# A nanobody interface with bacteriohemerythrin

Target, bacteriohemerythrin: MQRFAWTEQLQTGVPMIDIQHKELVCAVNDLADAIEQGRGSAAIKQLIAFMKYYAEWHFGNEESCAEKYQCPLAEVNRCAHKQFIEMIEELQQQYRDSQADAAIATQIHGKLADWLVNHIMKIDKQIGQHICAHASG

Starting nanobody, numbered sequentially: QVQLVETGGGLVQPGGSLKLSCAASGSSISDFRLGWYRQAPGKQRELVATMLPNGDSFSEDSVKGRFTISRDNAKNTVYLQMNSLKPEDTAVYYCNALDFTEPRENYWGQGTQVTVSS

Modelled complex:
Amino acid sequence: MQRFAWTEQLQTGVPMIDIQHKELVCAVNDLADAIEQGRGSAAIKQLIAFMKYYAEWHFGNEESCAEKYQCPLAEVNRCAHKQFIEMIEELQQQYRDSQADAAIATQIHGKLADWLVNHIMKIDKQIGQHICAHASG
Amino acid sequence: QVQLVETGGGLVQPGGSLKLSCAASGSSISDFRLGWYRQAPGKQRELVATMLPNGDSFSEDSVKGRFTISRDNAKNTVYLQMNSLKPEDTAVYYCNALDFTEPRENYWGQGTQVTVSS
């Protein structure tokens, strides 16, 4: 499974958001490690649950910032975040229904990683640019 | 319920070092996301450093290489080692612990003052 390194091209310019994105990248890589090392379904379930709860918390912080600075993409961002949480919940259910099938766990990792990078590059960077322009004055 | 108490702040000259401690009581913080934040006069509270439950740590760019977050689960304590201190590091430093288990809980300390001046 592919690992994703945080790079400067993912940087939004808002330090709190950038650190939280680094933490999410780390969590996605930990999931890949757990699957490849065969740590078992309990560890994989715990990592997916952590990423879901972490993402919800991070999204709340990001949405509050976007609203505070009246970012044009604030509503698009909120909708994208809701769809991501619904996707994770559906994938968690599929993993449970499959009795912890390793192929489903691999699919979950791929979807989480792809969504995260695309979301940062398409939406979060624009929100970061807007926040930096208005916080600086 | 978790209570956090920061210690170790004080007055220090530029280039000096301090080690902040945040002692937790009430519950184990071994599965929490831990963080240090700071608030300078007239500024918003900002994130300084964090540590995930697995031990991975991250620092804000302005303190990277100078500040190190660590934890001692046996003492239920998180630390911030601050080296090469600069006047712009002057702030009240807050400990944060975020429990992601259900129910999700977010805990803050009262803060400790760090002053860097000649």

All structures and binding outcomes described here were computed, not measured.

## CDR2 and the helix around target C26

The first variant combined L52F and S59K in CDR2 and was predicted to be damaging. Binder L52 had rested against target E23 and C26, while S59 only grazed target I19. The variant could not be placed reliably, possibly because phenylalanine crowded the leucine's site. The starting design remained the template for further mutation.

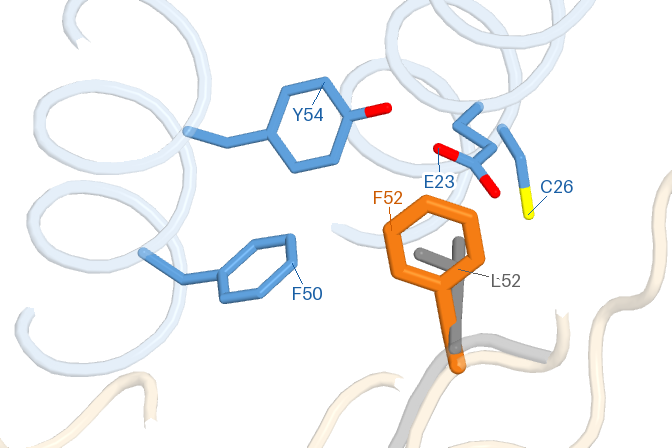
L52F overlaid on the template's pose near target E23, C26, F50 and Y54, with the old side chain gray, the new one orange and target residues blue. The close-ups each come from a single predicted structure, whose polar contacts are dashed; the discussion ignores those that don't recur across predictions.

D56R and S59R, together with E102P in CDR3, were predicted to be strongly advantageous. R56 kept the aspartate's contact with target C26 and added a salt bridge to target D30, plausibly replacing repulsion with attraction. P102 settled against target Y53, which the glutamate had hardly reached. R59 still only brushed target I19, and binder L52 lost touch with C26. All three mutations entered the template, their separate contributions unresolved.

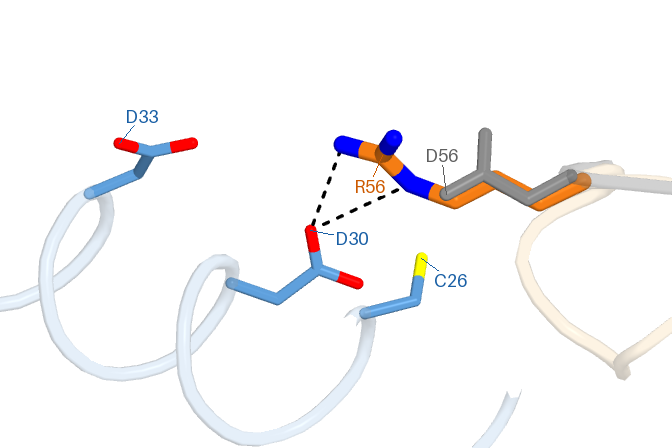
D56R beside target C26, D30 and D33.

Next came R56K and, in CDR3, N106D, a pair predicted to be advantageous and carried forward. K56 still touched target C26 but lacked the salt bridge to D30, while binder L52 regained its C26 contact. Neither residue at 106 engaged the target steadily. The bridge thus appeared dispensable, and the slimmer lysine may have let L52 sit better.

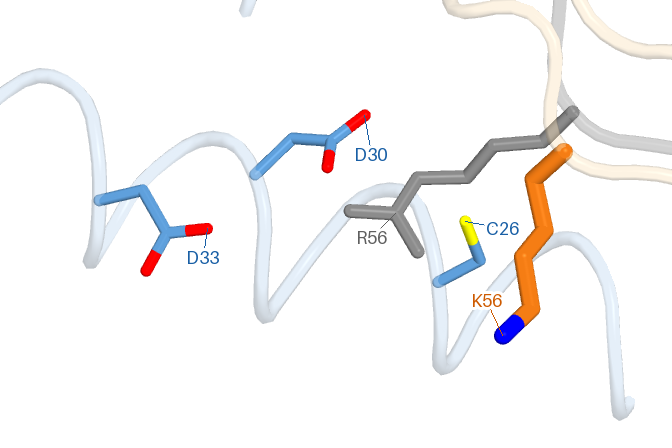
R56K beside target C26, D30 and D33.

## CDR3 and the aromatic patch

The CDR3 mutations D99R and F100I were predicted to be advantageous. I100 met the same four target aromatics as the phenylalanine had: F50, Y53, Y54 and W57. Binder T101 gained a contact with Y53, perhaps because a smaller neighbor let the loop settle. Position 99 made no lasting contact in either form, though its charge reversal could have contributed. This variant became the template.

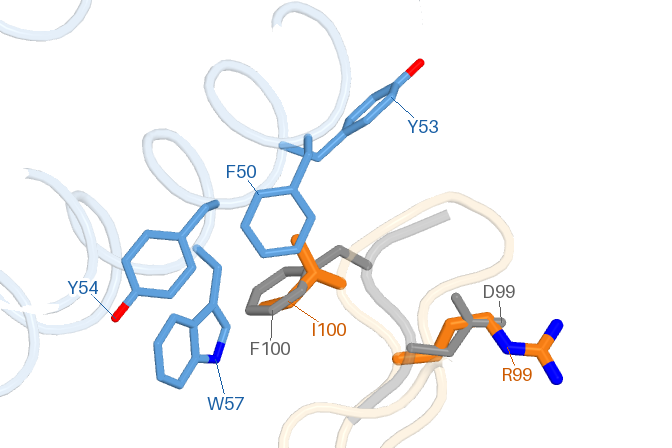
F100I and D99R near target F50, Y53, Y54 and W57.

A variant pairing the reversion I100F with S57T in CDR2 and E105S in CDR3 was predicted to be damaging. F100 touched the same four rings, and binder positions 57 and 105 had no stable contacts before or after, so the contacts did not explain the decline. The result was consistent with a preference for isoleucine at 100, without isolating it, and the template was kept.

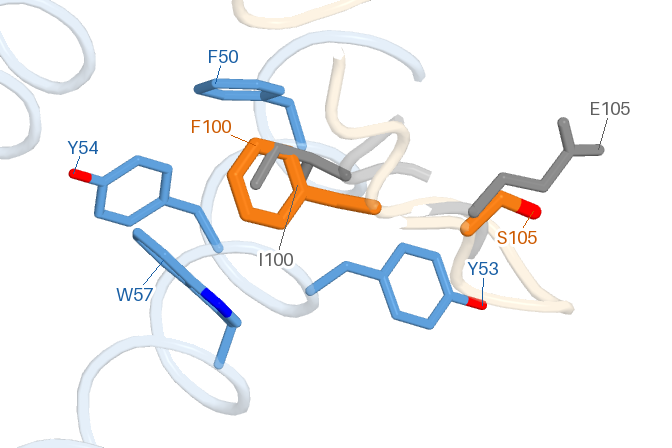
I100F and E105S near target F50, Y53, Y54 and W57.

## CDR2 around target E23 and F50

Changing two neighbors, L52A and P53D, was predicted to be severely damaging. In the template, L52 covered target E23 and C26, and P53 leaned on target F50. The variant had no dependable binding mode and was dropped. Alanine probably left a gap, while aspartate would have removed proline's rigidity and put charge beside a hydrophobic ring.

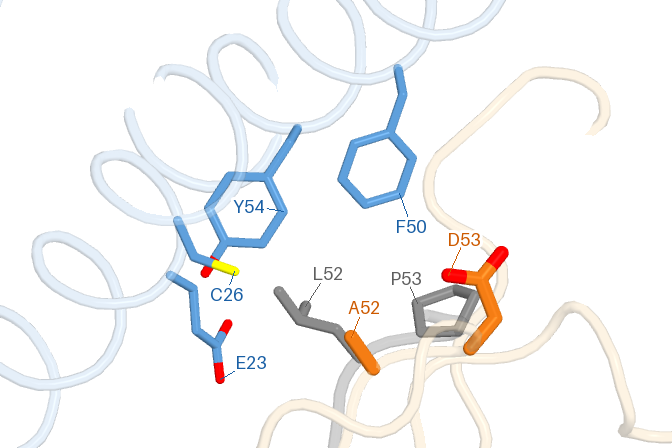
L52A and P53D overlaid on the template's pose near target E23, C26, F50 and Y54.

T50K, L52R and P53V together were also predicted to be very damaging, leaving the template unchanged. Binder T50 had formed a hydrogen bond with target E23, next to the nonpolar contacts of L52 and P53. Although positive charges might seem suited to that glutamate, no credible complex emerged. Binder R33 already paired with E23, and two more long, basic side chains may have found no room.

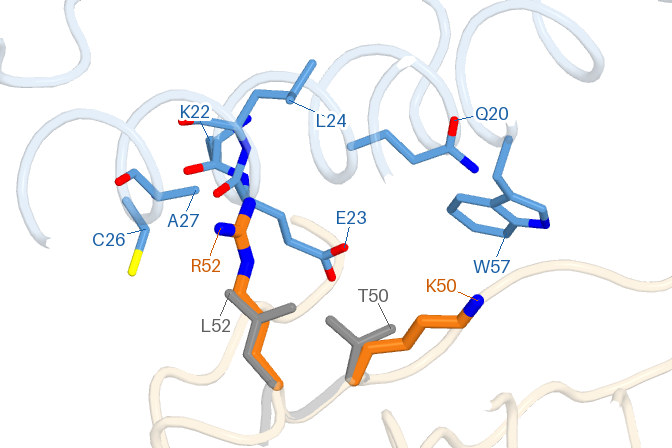
L52R and T50K overlaid on the template's pose near target Q20, E23, C26 and W57.

With F58Y in CDR2 and T101I in CDR3, the predicted effect was damaging, and neither was retained. Y58 kept the phenylalanine's contacts with target K22 and E23 but lost C26. I101 kept the threonine's contact with target F50 but lost Y53. Each mutation added only a little bulk, suggesting a close fit at one or both sites.

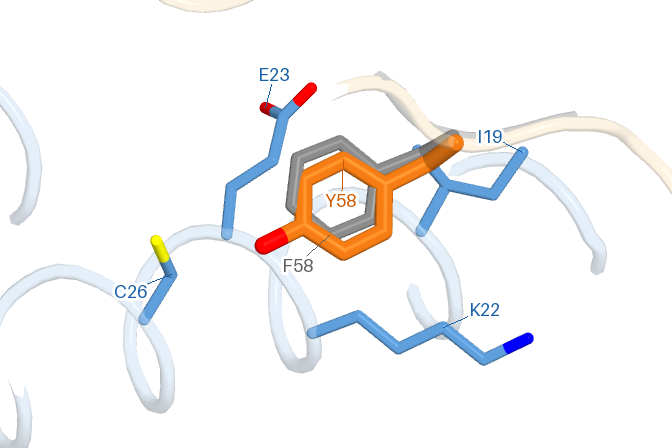
F58Y beside target I19, K22, E23 and C26.

## Nonpolar contacts across both loops

L52K in CDR2 with L98I in CDR3 was predicted to be highly damaging and was set aside. The two leucines had lain against target E23 and C26, and target W57, respectively; the variant's position was uncertain. Lysine may have buried a charge in a nonpolar site, and isoleucine's earlier branching may have fitted the tryptophan less well.

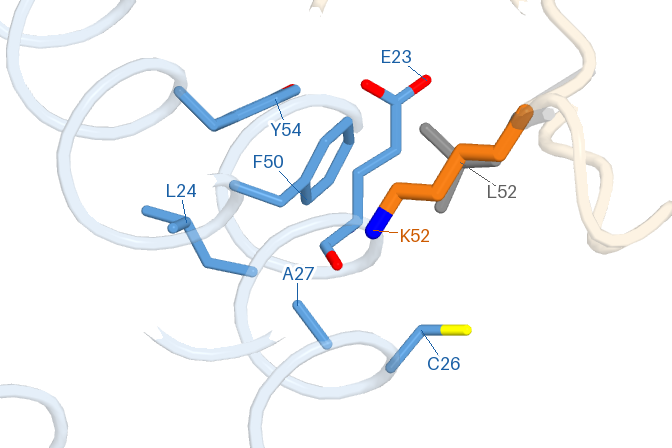
L52K overlaid on the template's pose near target E23, C26, F50 and Y54.

The combination of L52F, I100D and T101N was predicted to be severely damaging and was likewise discarded. Besides altering the contact with target E23 and C26, it replaced two residues that covered the target's aromatic patch, and no reliable arrangement was found. Burying aspartate among four rings would be expected to cost hydration with little in return.

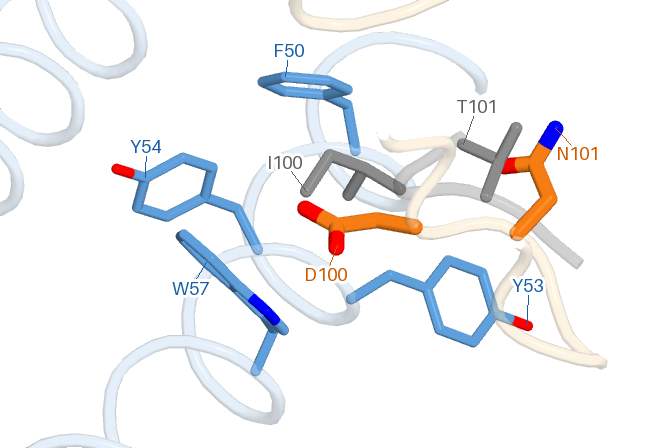
I100D and T101N overlaid on the template's pose near target F50, Y53, Y54 and W57.

Predictions for L52F paired with P102S were again strongly damaging, so the template stood. The model could not confidently dock this variant. Serine offered less nonpolar surface for target Y53 than proline and may have loosened CDR3. Phenylalanine at 52, beside target E23 and C26, was a recurring suspect, though never tested alone.

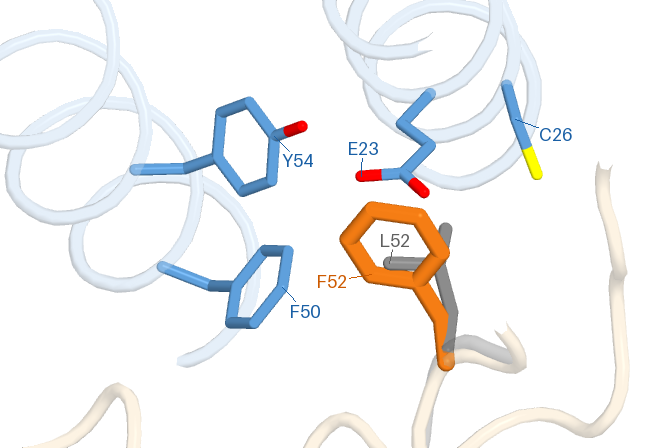
L52F overlaid on the template's pose near target E23, C26, F50 and Y54.

## The contacts with target E23 and W57

R33F in CDR1, T50G and L98Q were jointly predicted to be very damaging and were not kept. Binder R33 had formed a salt bridge with target E23 while lying against target W57. Binder T50 had hydrogen-bonded to E23, and L98 had also touched W57. The variant lacked a convincing pose, plausibly because the glutamate lost both polar partners and the tryptophan a hydrophobic neighbor.

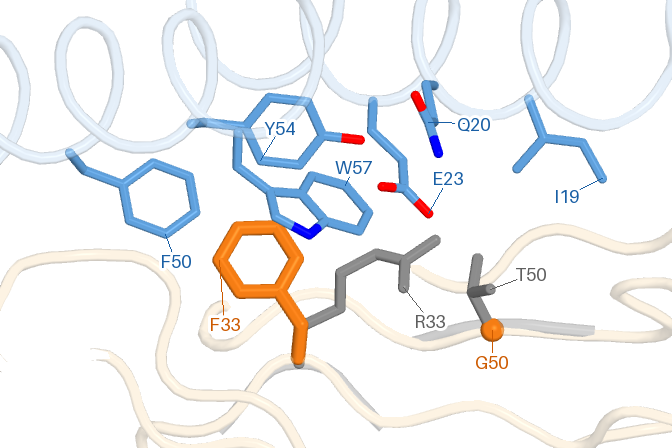
R33F and T50G overlaid on the template's pose near target Q20, E23, Y54 and W57.

Two aromatic substitutions in CDR3, L98Y and R104W, were predicted to be severely damaging and were left behind. Y98 still met target W57, but W104 touched target Y53 instead of W57, the arginine's partner. Binder I100 also lost W57. The larger rings seemed to disturb the packing around that tryptophan.

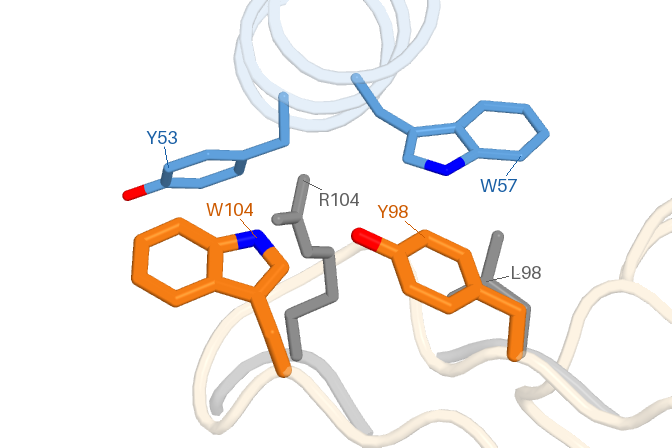
R104W and L98Y beside target Y53 and W57.

Introducing isoleucine twice, as R33I and P53I, was predicted to be highly damaging, and the template stayed. R33 had linked target E23 and W57, and P53 had met target F50, but no trustworthy complex was obtained with their replacements. Isoleucine could supply neither the salt bridge nor proline's backbone constraint, and either loss may have mattered.

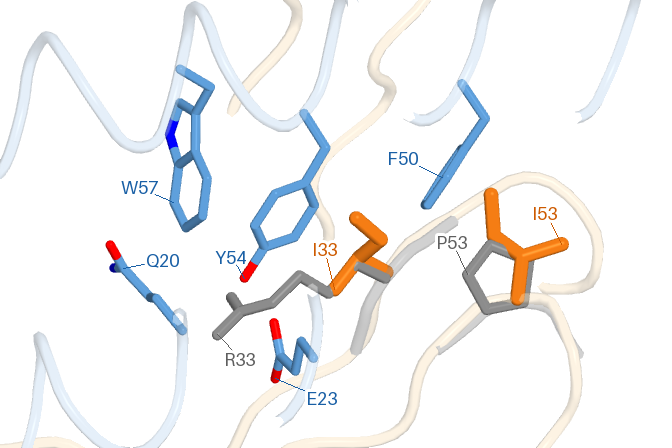
R33I and P53I overlaid on the template's pose near target E23, F50, Y54 and W57.

T50F with the reversion K56R was predicted to be severely damaging and was not adopted. T50 had hydrogen-bonded to target E23 and K56 had touched target C26; the variant's placement was unresolved. Since an earlier template had accommodated R56, the likelier cause was a bulky ring replacing the hydroxyl beside E23.

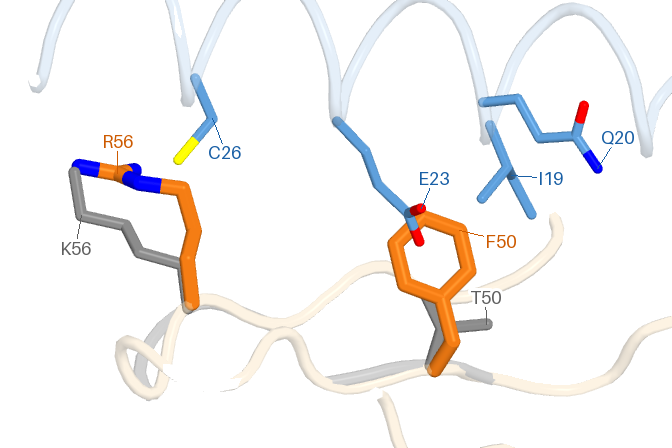
K56R and T50F overlaid on the template's pose near target I19, Q20, E23 and C26.

## The interface as a whole

The best design came from the fourth variant and carried D56K, S59R, D99R, F100I, E102P and N106D. It had a confidently modelled interface and was predicted to be strongly advantageous relative to the start.

Its sequence: QVQLVETGGGLVQPGGSLKLSCAASGSSISDFRLGWYRQAPGKQRELVATMLPNGKSFREDSVKGRFTISRDNAKNTVYLQMNSLKPEDTAVYYCNALRITPPREDYWGQGTQVTVSS

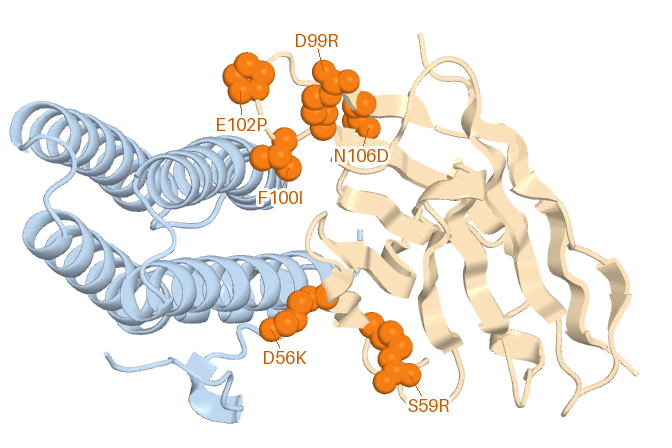
The final complex, with the target pale blue, the binder pale orange and side chains differing from the start as orange spheres.

Along the target helix bearing E23, the predictions favored polar partners framed by close packing. Binder R33 supplied a salt bridge and T50 a hydrogen bond to E23, while N54 hydrogen-bonded to target D30. Binder L52 and F58 covered target E23 and C26, with a basic residue at 56, preferably lysine, alongside.

At target F50, Y53, Y54 and W57, the predictions favored compact, largely nonpolar side chains: binder P53, L98, I100, T101 and P102, with R33 and R104 flanking W57. They argued against replacing L52, removing E23's polar partners, placing acids against the aromatic patch or adding bulky rings to these sites. Because every variant combined mutations, these preferences remained inferences.